Side-chain replacements in a minibinder against a nucleotidyltransferase

The starting design is a 77-residue helical minibinder that rests its third helix against a nucleotidyltransferase, shown here as a sequence that may be a single domain of the protein.

Target sequence: MSRASTPRSVTVLETVRQRRADIARIASKHGARDVYVFGSVARGDARSDSDIDFLVTMDGGRSLLDLGGLWMDLEALLERKVDVVTRGGLAPRLRDRIEADAVPLL

Starting design: SEEEKKFLEKAVRYGPAKIKSDKKAKKIAKRLVKDLKKEGLIKEEDAKDYLQAFSALARMLRVIRREAGEEPEEEEQ

Backbone model:
Amino acid sequence: MSRASTPRSVTVLETVRQRRADIARIASKHGARDVYVFGSVARGDARSDSDIDFLVTMDGGRSLLDLGGLWMDLEALLERKVDVVTRGGLAPRLRDRIEADAVPLL
Amino acid sequence: SEEEKKFLEKAVRYGPAKIKSDKKAKKIAKRLVKDLKKEGLIKEEDAKDYLQAFSALARMLRVIRREAGEEPEEEEQ
């Protein structure tokens, strides 16, 4: 109870995971699912100011406006730069490379 | 839609290869919104939403190039 005395390094990935419920709400609002994190955050070598790279699948019928809203809401939630990459926007070779490092979030 | 297809064709011409920083991406997005308004493809009241969309797209395209090994990234000078 009074033991929060051990400072520990909270990774950027752990910070993102602590916001999982909010991220799920934002993703649902904009029609995104299968949310993964990739890049330096997923590899564990992100700096405290590194961008957070998300990989998502957009529901059918969603537009660039949904991508923009998702991006804006995630940046506001996490208070740092965010990138959103859609699975449908990736060539197969690049998708395989990104997915090799990706970790699921939702 | 035909308007979105026309927009995508223009965005490809500006090209992800020319987007090297957030500042440049934002500048390109603003120009695209201005052009689309001038062509009557979007309304003034929707311009902010499209600016957000284009900015998000520009960032996505930079990440794609970075992961493909084509752009080591750099801020605008």
């Amino acid at each position: 109870m009074s033991r929060a005395s051990t400072p520990r390094s909270v990774t950027v990935l752990e910070t993102v995971r602590q916001r999982r419920a909010d991220i799920a709400r934002i993703a649902s609002k904009h029609g995104a699912r299968d949310v993964y994190v990739f890049g330096s955050v997923a590899r564990g070598d992100a700096r405290s100011d590194s961008d957070i790279d998300f990989l998502v699948t957009m529901d059918g019928g969603r537009s660039l406006l949904d991508l923009g809203g998702l991006w804006m809401d995630l940046e506001a939630l996490l208070e740092r730069k965010v990138d959103v990459v859609t699975r449908g926007g990736l060539a197969p070779r690049l998708r395989d490379r990104i997915e090799a490092d990706a970790v699921p979030l939702l | 839609s035909e308007e979105e297809k026309k927009f995508l064709e223009k965005a490809v011409r500006y090209g992800p290869a020319k987007i090297k920083s957030d500042k440049k991406a934002k500048k390109i997005a603003k120009r695209l919104v201005k052009d689309l308004k001038k062509e009557g493809l979007i309304k003034e009241e929707d311009a902010k939403d499209y600016l957000q969309a284009f900015s998000a797209l520009a960032r996505m395209l930079r990440v794609i190039r970075r992961e493909a090994g084509e752009e080591p990234e750099e801020e605008e000078q």

Early in that helix, Y50, A53, A56 and L57 cover a hydrophobic patch formed by target L64, L65, L67 and W71. Further along, R59 forms salt bridges with target D51 and D83, M60 lies across target strand residues V84 to T86, and R66 pairs with target D53. V63, I64 and E67 meet the surface around target F38, L90 and I98. From the second helix, D22 reaches target K81.

Residues belong to the binder unless labelled as the target's. Each trial modifies the incumbent, the best design so far, and is compared with it. None of these binders has been made or assayed; all structures and outcomes are predictions.

Trial 1 makes V63I+A68Q, and predicted affinity falls. V63 sits against target F38, D83 and V85, while A68 only grazes target L94 and R97. The variant cannot be placed reliably, so crowding by either larger side chain is only a possibility.

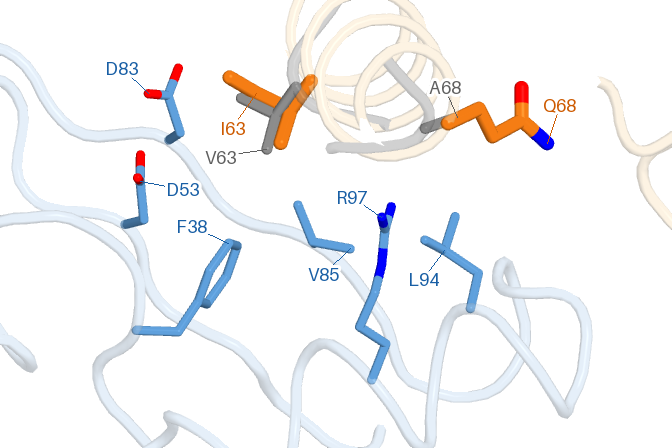
V63I+A68Q near target F38, D83, V85, L94 and R97, with old side chains in gray, new ones in orange and target residues in blue. Only one of the repeated predictions is pictured each time, with dashes for its possible hydrogen bonds; the discussion ignores those that don't recur across predictions.

Trial 2, F7V+A56V, is predicted to be deleterious. A56 touches target L67 and W71, and F7, in the first helix, has no persistent target contact. The new pose is uncertain. Branched valine suits helices poorly, which could matter at either site.

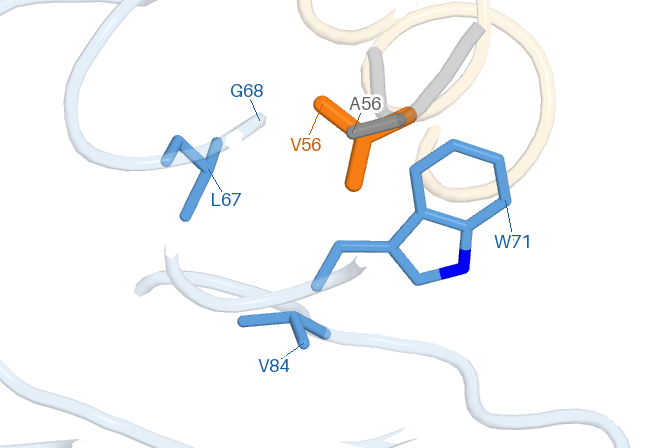
A56V beside target L67, G68, W71 and V84.

With A53S+A56Y in trial 3, predicted affinity falls steeply. The two alanines face target L64, L65, L67 and W71, and no dependable pose emerges without them. Both replacements bring a hydroxyl toward a greasy surface, which may be costly, but their effects cannot be separated.

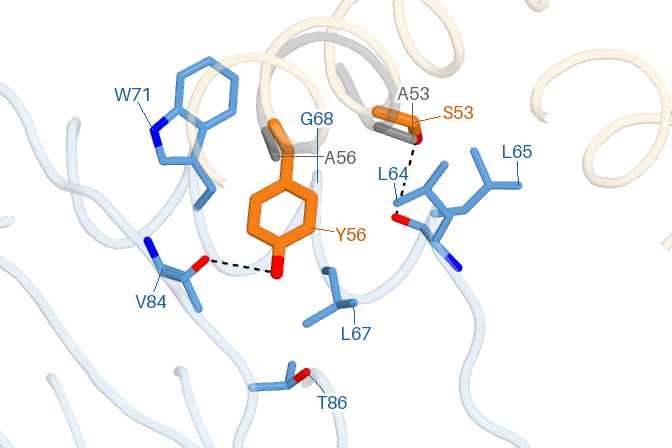
A53S+A56Y among target L64, L65, L67 and W71.

Trial 4 introduces M60Q, and predicted affinity rises sharply. Methionine simply lies over target V84, V85 and T86. Glutamine keeps the contact with target V85 and hydrogen bonds to both the backbone and the side chain of target T86, so its amide probably satisfies polar groups that methionine only covers. Elsewhere, E4 gains a hydrogen bond to target S63 and touches target L65. This design becomes the incumbent.

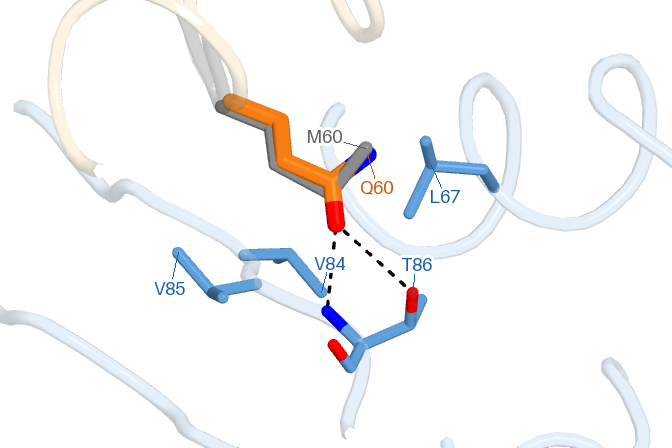
M60Q alongside target V84, V85 and T86.

In trial 5, the Y50F variant is predicted to bind much more weakly. Tyrosine rests on target L65, whereas phenylalanine hardly reaches it, and F7 loses a contact that it makes with target L64 in the incumbent. The hydroxyl may help position the ring and its neighbours.

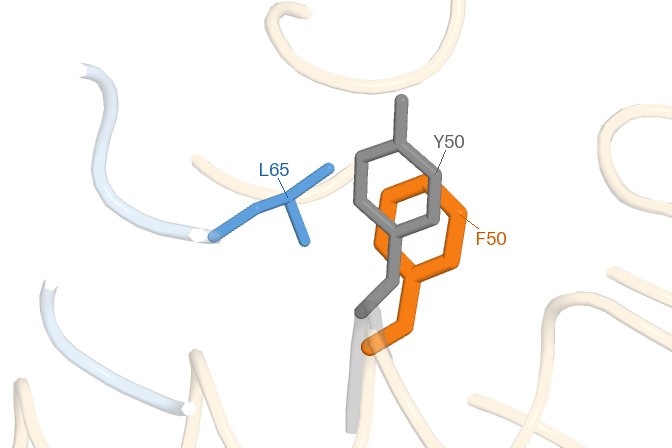
Y50F next to target L65.

Trial 6, R59N+E74L, is predicted to be strongly deleterious. Arginine bridges target D51 and D83, leans on target W71 and hydrogen bonds to the backbone of target V82. Asparagine offers only a hydrogen bond to target D83. E4 also disengages, although R62 now pairs with target D83 and F54 meets target L64. Loop position 74 has no lasting contact in either form, so losing arginine is the likelier cause, though it is not isolated.

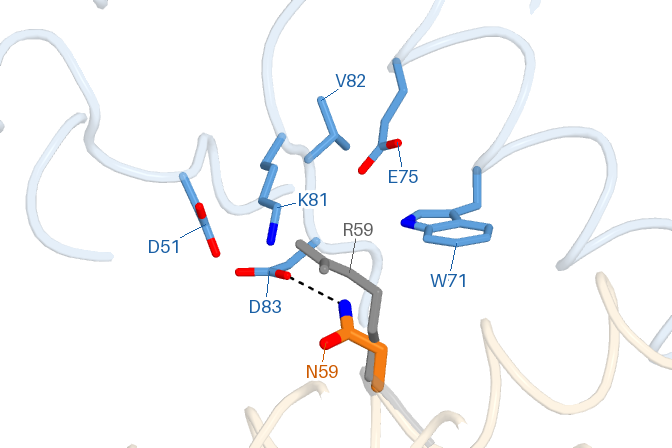
R59N amid target D51, W71, V82 and D83.

Trial 7 tests D22S, and predicted affinity drops a long way. The salt bridge to target K81 becomes an uncharged hydrogen bond and close contact. E4 leaves target L65, while R62 gains a salt bridge to target D51. Weaker pairing with the lysine may contribute in this background.

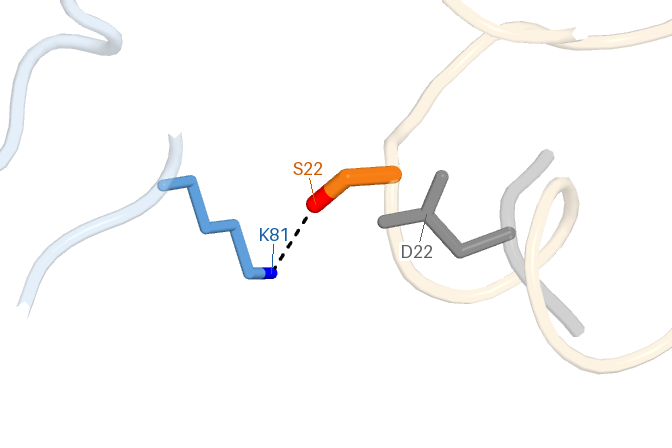
D22S facing target K81.

For L8K+A56L, trial 8 predicts much weaker binding. In the incumbent, L8 touches target L64 and A56 touches target L67 and W71; the variant has no trustworthy placement. A charge beside the leucine patch is a plausible liability, but either replacement could be responsible.

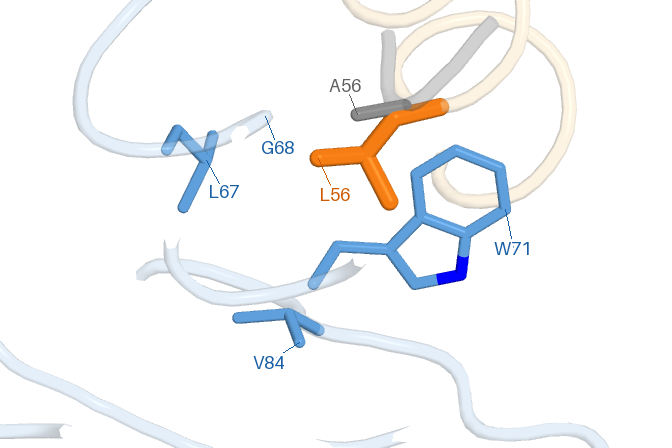
A56L near target L67, G68, W71 and V84.

Trial 9 combines I64V+E67D, with a large fall in predicted affinity. I64 contacts target L90, and E67 lies along target F38 and I98, with a backbone hydrogen bond to target R97. Each replacement removes one carbon and may leave these surfaces out of reach, although the new arrangement is unresolved.

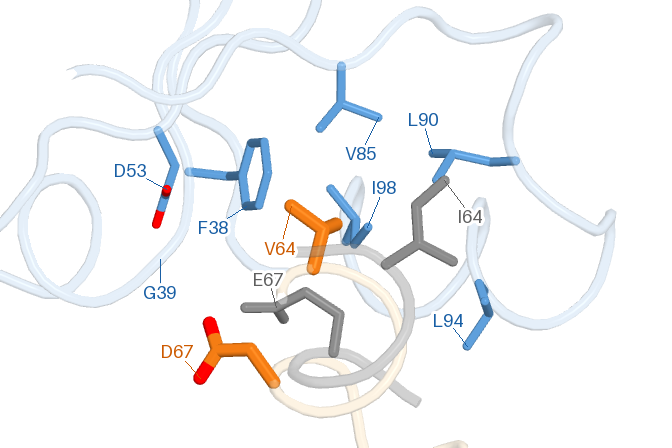
I64V+E67D near target F38, D53, L90 and I98.

Trial 10, R13E, is predicted to be neutral. Neither side chain engages the target steadily from this first-helix position, which may be why the charge reversal is tolerated. The incumbent keeps R13.

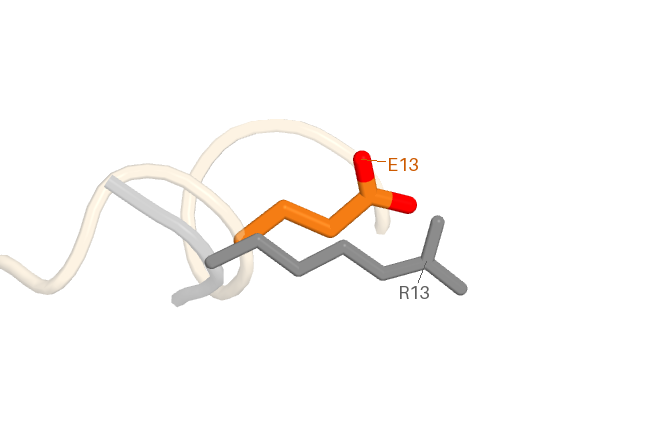
R13E, with no target residue near enough to draw.

In trial 11, E67R lowers predicted affinity greatly. Glutamate sits near the like charge of target D53, so arginine might seem complementary, yet the variant finds no convincing pose. It may disturb the fit against target F38 and I98, or be repelled by target R97.

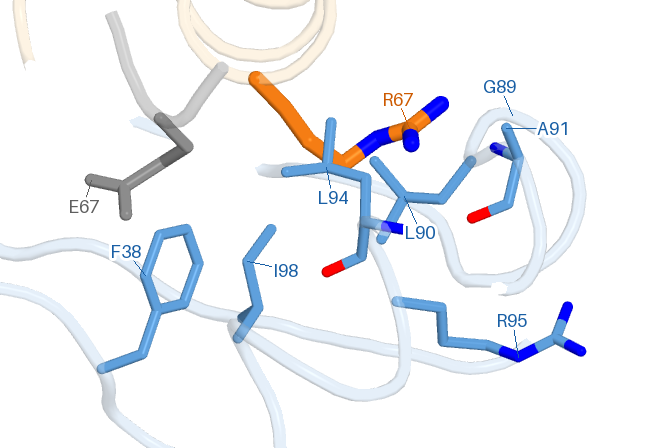
E67R laid onto the incumbent's pose, near target F38, L94, R95 and I98.

Trial 12 makes D22Y+D49I and is predicted to be highly deleterious. D22 pairs with target K81, while D49 only brushes target L65. Both acids give way to bulky, uncharged groups, but without a reliable pose the contacts cannot say which matters.

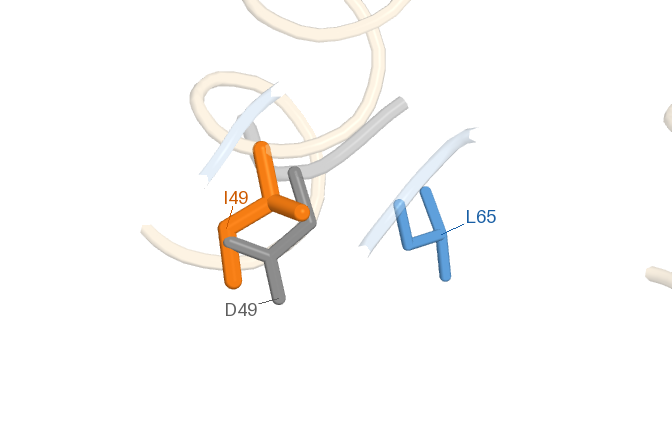
D49I beside target L65.

The A53Y+R59Y variant of trial 13 is predicted to bind far more weakly, and its placement is unclear. One tyrosine may crowd target L64 and L65, where alanine fits. The other lacks the charge that lets R59 pair with target D51 and D83.

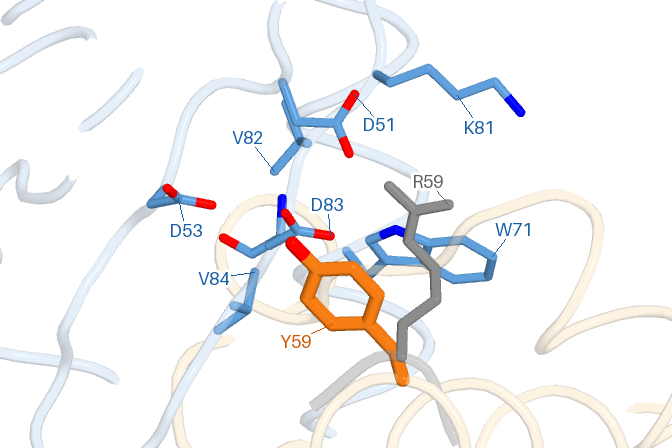
R59Y superimposed on the incumbent's pose, among target D51, W71, K81 and D83.

With A56F alone in trial 14, predicted affinity is essentially unchanged. The ring keeps alanine's contacts with target L67 and W71 and adds target L64, G68 and V84. However, R59 loses its hydrogen bond to the backbone of target V82, Q60 loses its bond to the side chain of target T86, and F7 leaves target L64. Gains and losses seem to cancel, and A56 stays. Bulk alone therefore does not explain the earlier results involving this position.

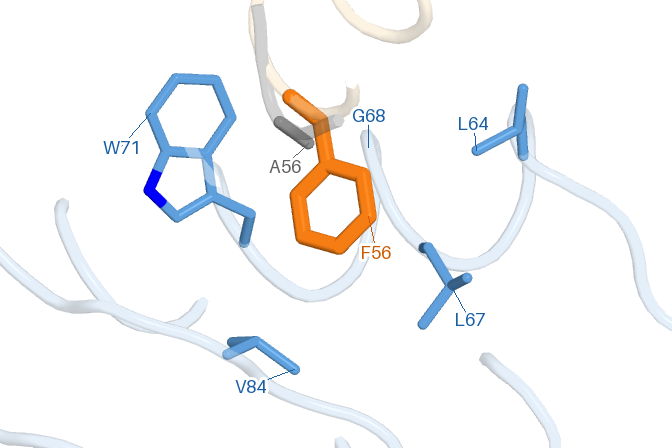
A56F among target L64, L67, G68, W71 and V84.

Trial 15, A68V, brings a steep fall in predicted affinity. Alanine skims target L94 and R97, whereas valine settles against target L94, as I64 now does too. The added contacts do not explain the loss; valine's poorer helix propensity might contribute.

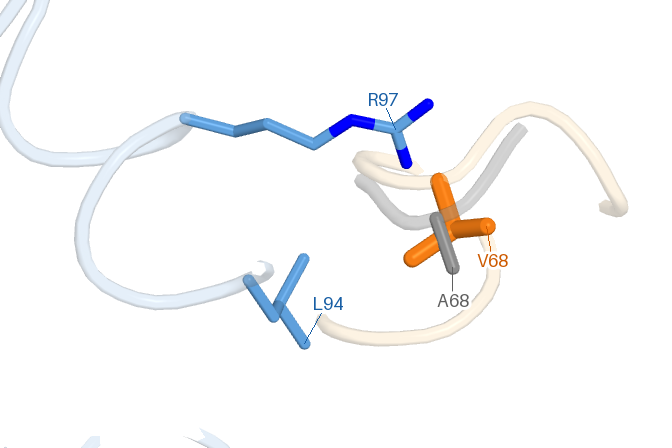
A68V next to target L94 and R97.

Trial 16 pairs D22S+S55Q and is predicted to be beneficial. S22 gives up the salt bridge and scarcely meets target K81, while Q55, like the serine before it, lies against target W71. D22S alone is predicted to be strongly deleterious in the same incumbent, so S55Q accounts for the reversal, perhaps by covering the indole ring better. Whether it would help without D22S is untested. Both replacements enter the incumbent.

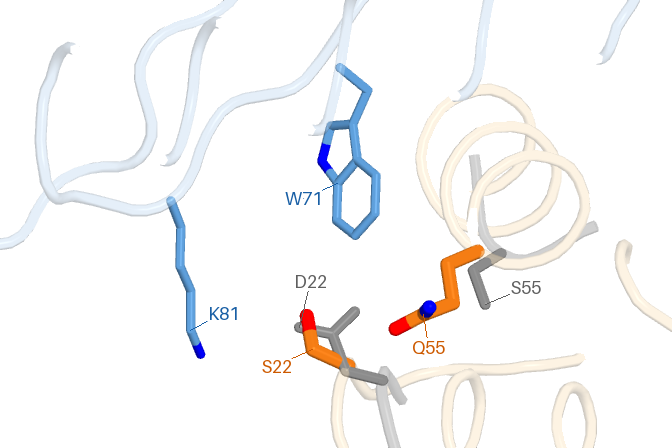
D22S+S55Q with target K81 and W71.

In trial 17, V63S+I64V is predicted to weaken binding severely. The original pair covers target F38, V85 and L90. Smaller side chains, one of them polar, probably bury that hydrophobic surface less well, though no credible pose confirms this.

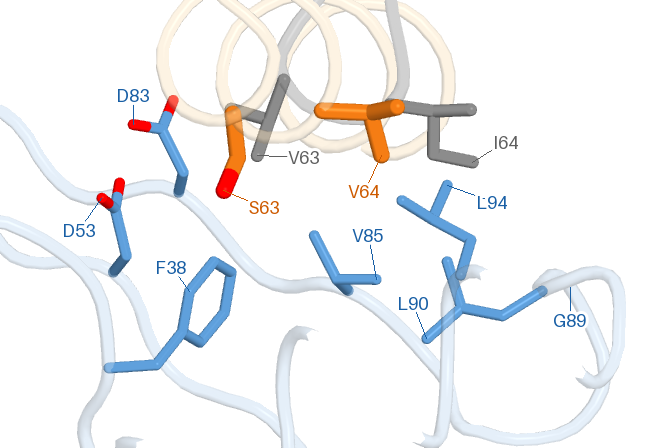
V63S+I64V laid onto the incumbent's pose, near target F38, V85 and L90.

Trial 18 makes E4V+Q52F, and predicted affinity falls sharply. V4 loses glutamate's hydrogen bond to target S63 and its contact with target L65. F52 retains glutamine's contacts with target G68 and M72 and adds target W71. Losing the first-helix anchor may outweigh that addition, or the ring may itself be unfavorable.

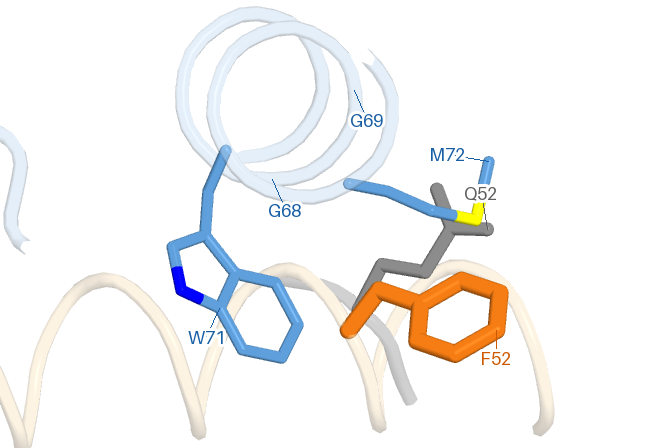
Q52F beside target G68, G69, W71 and M72.

The K5E+D46S variant of trial 19 is predicted to bind more tightly. Neither position holds a target contact before or after, so contacts do not explain the gain. A change in charge distribution or helix stability is possible. Both replacements are carried forward.

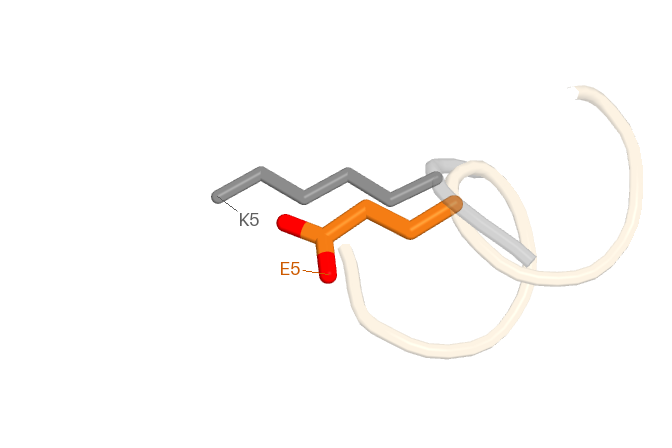
K5E, with no target residue within drawing range.

The best design overall carries K5E+D22S+D46S+S55Q+M60Q and is predicted to bind far more tightly than the start. In its confidently modelled interface, the binder's acidic tail also takes part: E73 pairs with target R43, and E75 pairs with target K81 while lying near the like charge of target D51.

Final design: SEEEEKFLEKAVRYGPAKIKSSKKAKKIAKRLVKDLKKEGLIKEESAKDYLQAFQALARQLRVIRREAGEEPEEEEQ

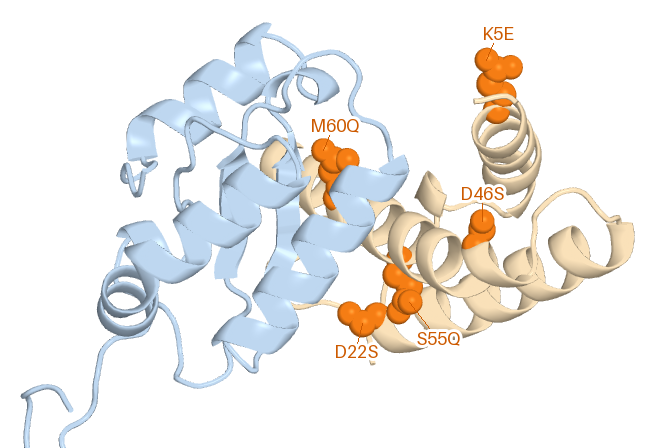
The whole final complex, with the target in pale blue, the binder in pale orange and side chains that differ from the start as orange spheres.

For this target, the predictions favor a helix with hydrophobic contacts on either side of a polar centre. That centre calls for arginine at binder position 59, reaching target D51 and D83, and glutamine at 60, hydrogen bonding to target T86. On one side, Y50, A53, A56 and L57 cover the target's leucine patch, E4 bonds to target S63, and glutamine at 55 suits target W71, at least alongside S22. On the other, V63, I64 and E67 fit the surface around target F38 and L90, and R66 pairs with target D53, although several of these positions are changed only in pairs or not at all.

The predictions argue against removing the Y50 hydroxyl, placing arginine at 67 or valine at 68, shortening the side chains around target F38 and L90 together, or replacing D22 with serine without Q55. Extra hydrophobic contact is no guarantee of higher predicted affinity, particularly when it costs hydrogen bonds to the target's strand.